# Problems at a Binding Surface: A Three-Helix Minibinder on an SprT-like Domain

The surface covered here belongs to an SprT-like domain-containing protein from a marine metagenome. The binder is a designed minibinder of 90 residues.

Target sequence: MIKLKDLLVERIDYQDTAEQLVKDYGLRSKVKVGTVRGGNRGDYDWVKDIINLKKSYPSVKEFIVTVLHEIDHANDRKSMGWKKYEKEYQKAGDIAVNKGRDFHDDNAFEEKAEKWARKEYSRKWKRKFS

Starting binder sequence: MTEVERLIEELRRALEEAERLLAEYPDIPGADLIAENLRKNRRIYRFDAAHVDEVVDPEVDARALRFKIRNAEGLSEVILRRAEEARRAA

Folding the sequences together gives this model.
Amino acid sequence: MIKLKDLLVERIDYQDTAEQLVKDYGLRSKVKVGTVRGGNRGDYDWVKDIINLKKSYPSVKEFIVTVLHEIDHANDRKSMGWKKYEKEYQKAGDIAVNKGRDFHDDNAFEEKAEKWARKEYSRKWKRKFS
Amino acid sequence: MTEVERLIEELRRALEEAERLLAEYPDIPGADLIAENLRKNRRIYRFDAAHVDEVVDPEVDARALRFKIRNAEGLSEVILRRAEEARRAA
């Protein structure tokens, strides 16, 4: 019933694992583990370049996908600069709300990050963490 | 009162207003989608209120709450706009 990977989830250091993933993608983003607000699985402080993560996830896969999701935000911030990223993020959120959808969850930047993260997990990380 | 505490209260008020408006105009186009959005945001509000003292990154905490406030306020604007459009079409 209990898989070995499920037992290892409680033993994985989320801080160290996320920091290594950040490094693997050529980023210097800081990682903080704690409470994440707004119903988000993770969050990204684009001003200070900080990835915020929860203390627990349903599985190792969901943890890794979440870190990759926030890494995609960090890549966008690096490419665009945080002021332009913030402006474009706000525009994308307003488009979603104007359709009666969620400012965050239906934001084009969030949809892109999630799609990339799930594809990247399958491509590069599934074998190591599954 | 901390900023997170103030924003949680503001979120509560914004959610109540959107919920009230949807109850007043339940037949607007997209009412079911808006209702589902509001139910999700009500659950989010409950979690954030229950964890009000758990601050990790104050600016990101505040921003996440402001996004939910913006969402609730935007839904109120959408409800009112669609109700007016329906009234004028009648």

The covered surface mixes several kinds of chemistry. A strand carries the acids D43 and D45, with W46 just beyond. A loop nearby holds R37 between small residues, G34 and G38. A helix offers Y89, Q90, D94 and V97, and runs into a second loop with G100, D102, F103 and H104.

The starting binder meets this surface with its helices 2 and 3 and the loop between them. On helix 3, R63 pairs with the target's D43, F67 sits among W46, Y89 and F103, and L75 lies against G100. On helix 2, N37 reaches the backbone of G100 and R101.

Everything below, structures and effects alike, comes from a prediction model and not from measurement, so real binding may differ. In each round, one substitution is made in the baseline, the best design so far.

## The glycine turn and R37

Q: Binder residue I44, on helix 2, rests against the target's G38 and G39. The substitution is I to T at position 44. In terms of binding, is this an improvement or a regression over the baseline?

A: An improvement, by the model's prediction, and T44 joins the baseline. The threonine still touches G38 but no longer G39. A likely reason is that a smaller, partly polar side chain suits this spot better than a bulky greasy one.

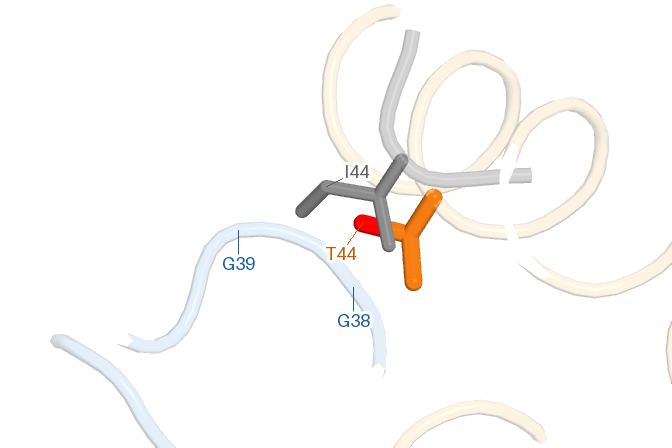
I to T at position 44 of the binder, old side chain in gray and new one in orange, with the target's G38 and G39 in blue. The close-ups each come from a single predicted structure, whose polar contacts are dashed; the description keeps to bonds found in a majority of the models.

Q: A64, on helix 3, is a small residue lying against the target's R37. The substitution is A to R at position 64. How would you characterise its impact on the bound state?

A: The bound state is predicted to be destabilised, and the baseline keeps A64. R64 still touches R37 and gains a salt bridge with D43, while T44, E54 and V56 each lose a contact elsewhere. Probably the long side chain is too bulky here, and the new charge pair does not make up for it.

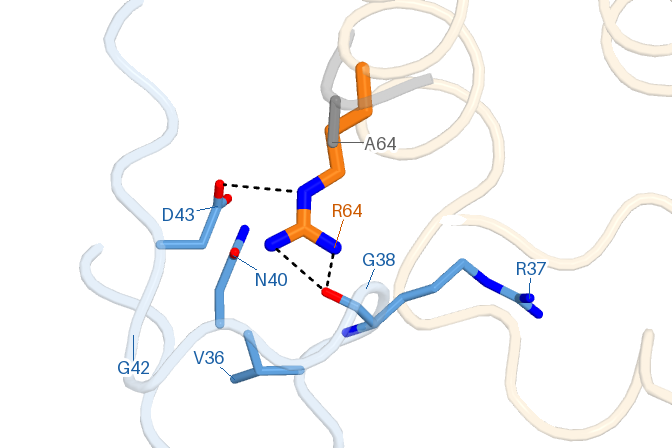
A to R at position 64, with target residues R37, G38 and D43 among those drawn.

## Helix 1 and the middle of helix 3

Q: E24 sits on helix 1 and has no steady contact with the target. The substitution is E to R at position 24. If the baseline acquires it, which direction does binding move?

A: Upward, most likely, according to the model, so R24 is carried forward. R24 has no steady target contact either. Some contacts shift elsewhere, with K40 and N41 now meeting D102, but nothing at position 24 itself explains the gain.

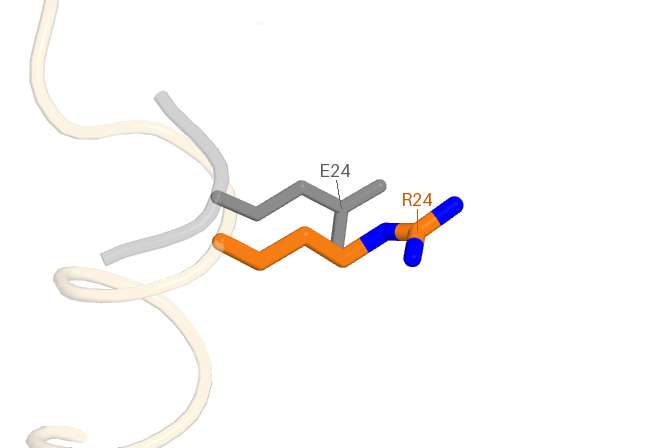
E to R at position 24, where no target residue is close enough to be drawn.

Q: A64 returns, still against R37. This time the substitution is A to L at position 64. Does it help or harm the binder's binding?

A: It harms it, and by a large margin in the prediction, so the baseline is unchanged. L64 keeps the contact with R37, but F47 loses T35 and E59 loses K48. Extra bulk is again the likely problem, now without any added charge.

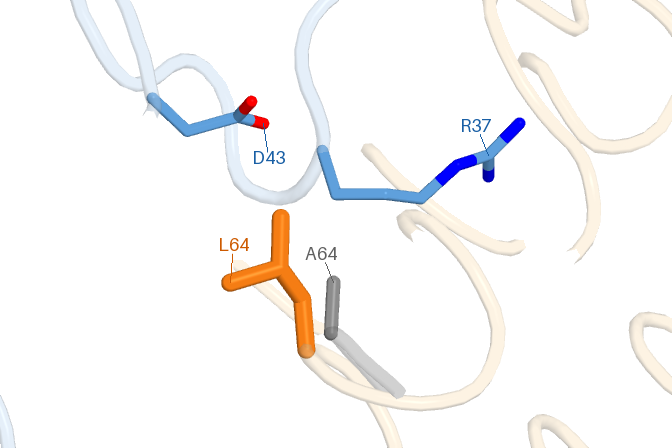
A to L at position 64, with the target's R37 and D43.

Q: At the same alanine, beside the same R37, the substitution is now A to I at position 64. Is this variant an improvement or a regression over the baseline?

A: A regression, and a large one as modelled; A64 stays. I64 touches both R37 and D43, so it makes more contact than alanine did. Even so it fares badly, which fits the idea that this spot has little room for a larger side chain.

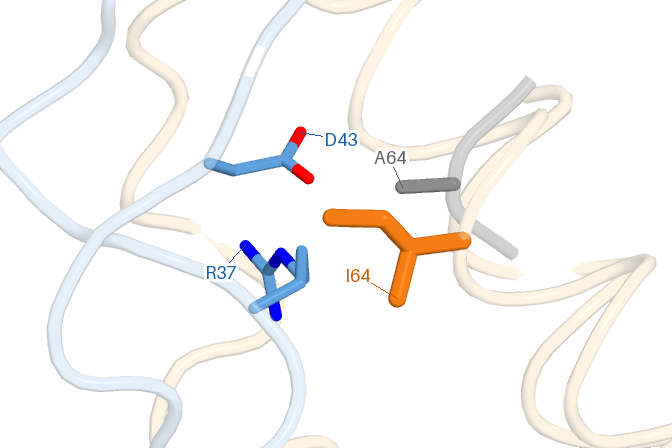
A to I at position 64, with the target's R37 and D43.

## The V97 end and the R37 loop

Q: V78, near the end of helix 3, lies against the target's V97 and N98. The substitution is V to D at position 78. What is its impact on the bound state?

A: The bound state is predicted to be strongly destabilised, and V78 stays in the baseline. D78 keeps N98 but loses V97, and L75 loses its contact with G100. An acid is probably a poor neighbour for the greasy V97.

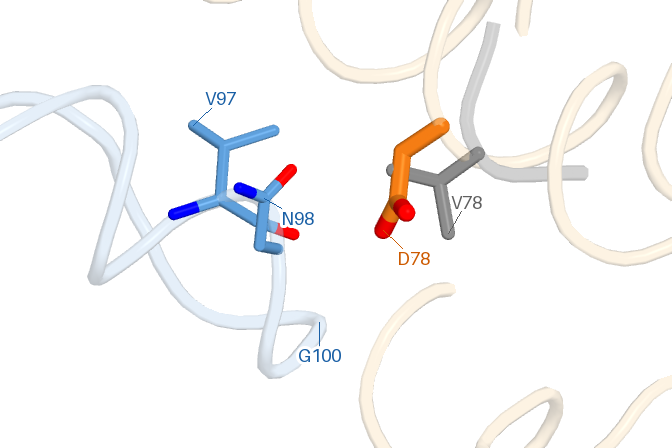
V to D at position 78, with the target's V97, N98 and G100.

Q: D48, on helix 2, forms a salt bridge with the target's R37, and its side chain hydrogen-bonds to the backbone of G38. The substitution is D to M at position 48. Which way would binding move?

A: Upward, most likely, in the model's estimate, and M48 enters the baseline. The methionine has only a slight contact with R37, and both polar links are gone. F47 now touches R37 and D57 touches T35, but these contacts do not clearly account for a gain that comes despite a lost salt bridge.

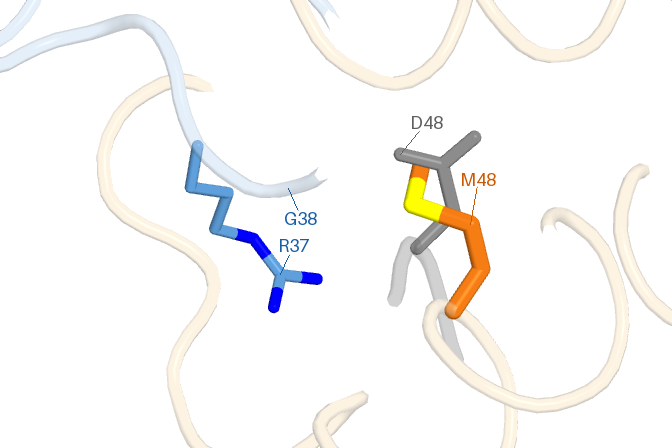
D to M at position 48, with the target's R37 and G38.

## The acidic strand and the Q90 helix

Q: R63, on helix 3, lies against the target's D43 and D45 and forms salt bridges with both. The substitution is R to A at position 63. Does it help or harm?

A: It harms binding, with a large predicted loss, and R63 remains. A63 has no steady contact with the target. The likely reason is plain: two acids lose their positive partner.

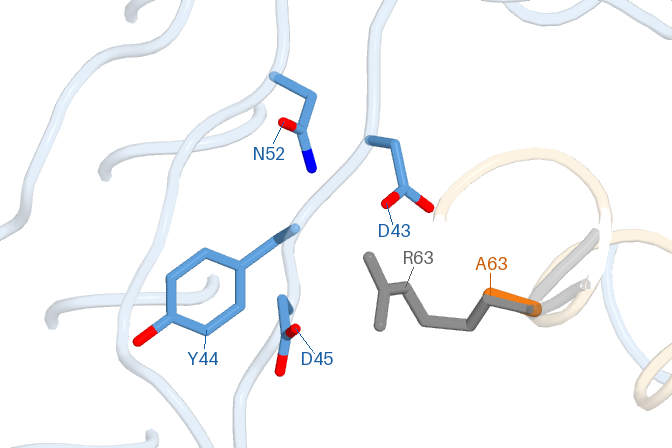
R to A at position 63, with the target's D43, Y44, D45 and N52.

Q: R70, further along helix 3, hydrogen-bonds to the target's Q90 and lies against F103. The substitution is R to H at position 70. Improvement or regression?

A: A regression, predicted to be large, so the baseline does not change. H70 still touches F103 but no longer bonds to Q90. Histidine is shorter than arginine, which may be why that link is lost.

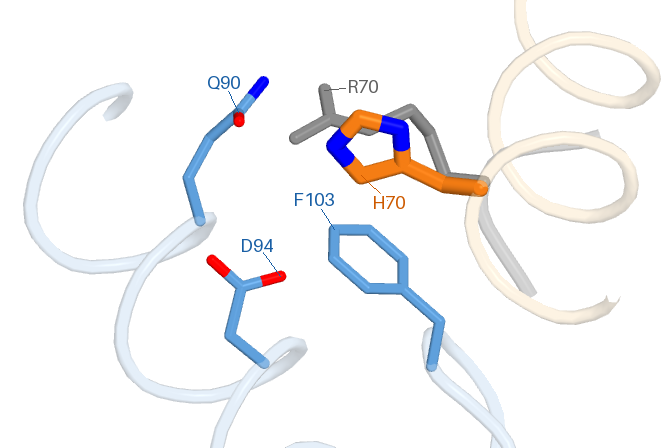
R to H at position 70, with the target's Q90, D94 and F103.

## The G100 loop

Q: L75, on helix 3, covers the target's V97 and G100. The substitution is L to K at position 75. How does this affect the bound state?

A: It is predicted to be strongly destabilised, and L75 is kept. K75 still touches G100 and gains a hydrogen bond to the backbone of R101, but V97 is lost, as are N37's bonds to the backbone of G100 and R101. A charged side chain probably serves this greasy spot poorly.

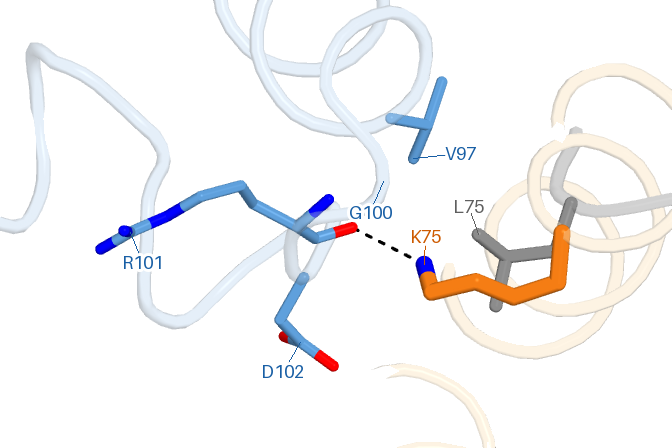
L to K at position 75, with the target's V97, G100, R101 and D102.

Q: I34, on helix 2, makes only a marginal contact with the target's G100. The substitution is I to Q at position 34. If the baseline takes it on, where does binding go?

A: Downward, most likely, and far, by the prediction; I34 stays. The model finds no placement of this variant that it trusts, so its contacts cannot be read. So slight a contact does not explain the size of the loss. Perhaps the greasy isoleucine matters more inside the binder than against the target.

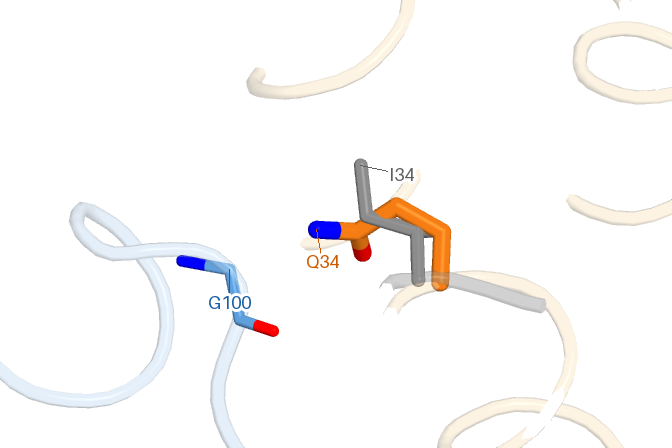
I to Q at position 34, with the target's G100.

## The aromatic patch and the D102 loop

Q: F67, on helix 3, sits among the target's W46, Y89, F103 and H104. The substitution is F to L at position 67. Does it help or harm?

A: Neither, really: predicted binding is about level, and the baseline keeps F67. L67 holds on to F103 and H104 but gives up W46 and Y89. Leucine is still greasy, which may be enough here.

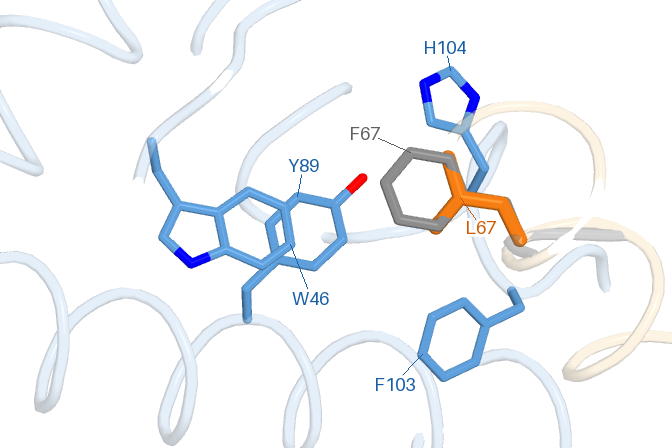
F to L at position 67, with the target's W46, Y89, F103 and H104.

Q: N71, on helix 3, hydrogen-bonds to the target's D102 and to the backbone of F103, and lies against both residues. The substitution is N to R at position 71. Is this variant better or worse than the baseline?

A: Worse, and by a wide margin in the model, so N71 stays. No trustworthy placement emerges, which leaves no new contacts to compare. Arginine is much larger than asparagine and may not fit where N71 sits so closely.

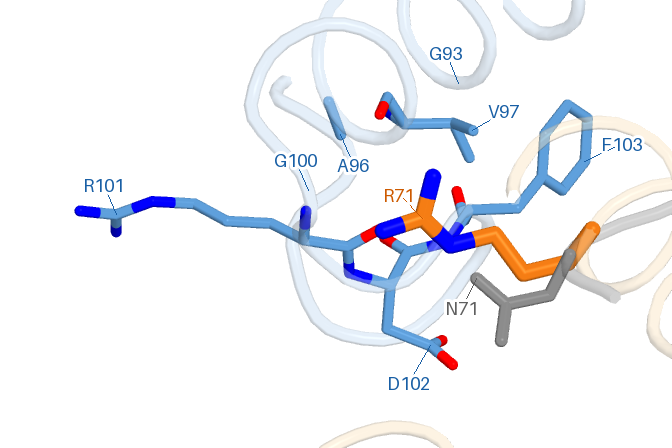
N to R at position 71, laid onto the earlier design's pose, with target residues G100, D102 and F103 among those drawn.

## Back along helix 3

Q: L75 again covers V97 and G100. The substitution is now L to G at position 75. What becomes of the bound state?

A: It is predicted to be strongly destabilised, and the baseline stands. G75 keeps only a trace of contact with V97 and none with G100. With no side chain, glycine probably leaves the greasy spot uncovered.

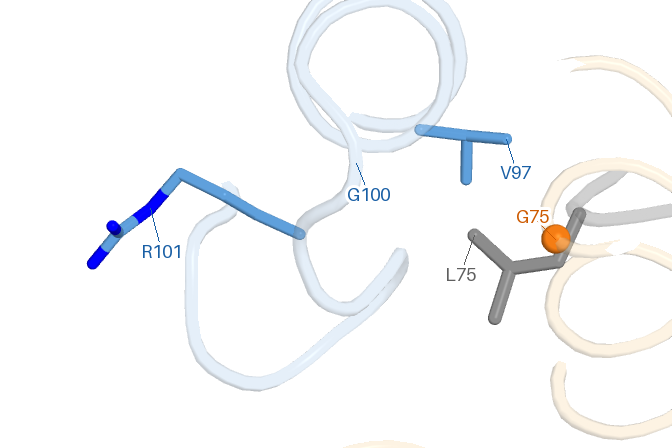
L to G at position 75, with the target's V97, G100 and R101.

Q: R63 still pairs with D43 and D45. The substitution is R to K at position 63. Which direction would binding move?

A: Probably nowhere; the prediction is about flat, and R63 remains. K63 keeps a salt bridge with D43, bonds to the backbone of Y44 and touches W46, though it loses D45. The retained positive charge likely explains why little changes.

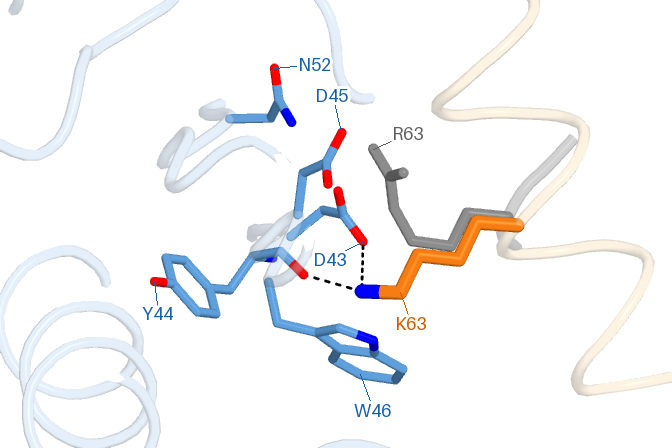
R to K at position 63, with the target's D43, Y44, D45 and W46 among those drawn.

Q: V78 still lies against V97 and N98. The substitution is V to Y at position 78. Does it help or harm?

A: It harms binding, with a large predicted loss, and V78 stays. The model again gives no placement it trusts, so contacts offer no guide. Tyrosine's greater size is a plausible cause.

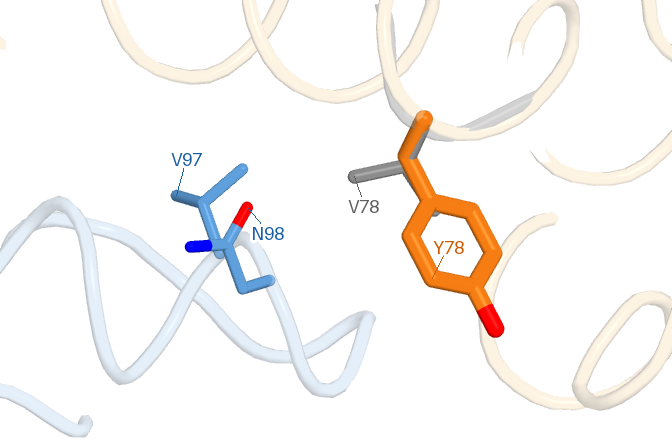
V to Y at position 78, laid onto the earlier design's pose, with the target's V97 and N98.

## The resulting design

The best design carries three substitutions: I to T at position 44, E to R at position 24, and D to M at position 48. Its predicted binding is far better than the starting design's, and the model is confident of how it sits on the target.

Final binder sequence: MTEVERLIEELRRALEEAERLLARYPDIPGADLIAENLRKNRRTYRFMAAHVDEVVDPEVDARALRFKIRNAEGLSEVILRRAEEARRAA

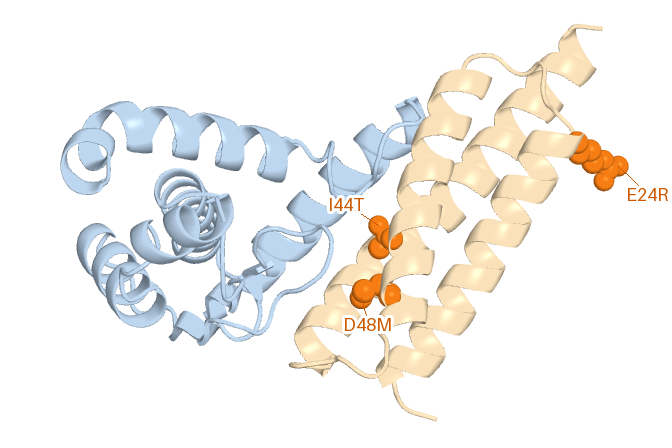
The whole final complex, target in pale blue and binder in pale orange, with the side chains that differ from the start as orange spheres.

## What this target wants from a binder

The predictions favor a binder whose helix 3 carries most of the interface. Position 63 needs a positive charge facing D43 and D45: arginine and lysine score alike, while alanine fails. Position 67 needs a greasy side chain beside F103, and either phenylalanine or leucine serves. Arginine is favored at position 70 over histidine, the only alternative tried, and asparagine at 71 over the larger arginine.

Toward V97 and G100, the predictions favor leucine at position 75 and valine at 78. Charge is costly at both, as are the loss of the side chain at 75 and an aromatic ring at 78. Position 64, against R37, should stay small, since arginine, leucine and isoleucine all do worse than alanine.

On helix 2, threonine at 44 and methionine at 48 are favored near G38 and R37, though the second gain lacks a clear explanation in the contacts. So does the gain from arginine at 24, which lies away from the target. Isoleucine at 34 is best left alone, despite touching so little.

The final model also pairs D57 with K32, E59 with K48, D61 with R37, and K68 with D102 and D105. No substitution tests these pairs, so matching opposite charges there is a reasonable starting point, not a demonstrated need.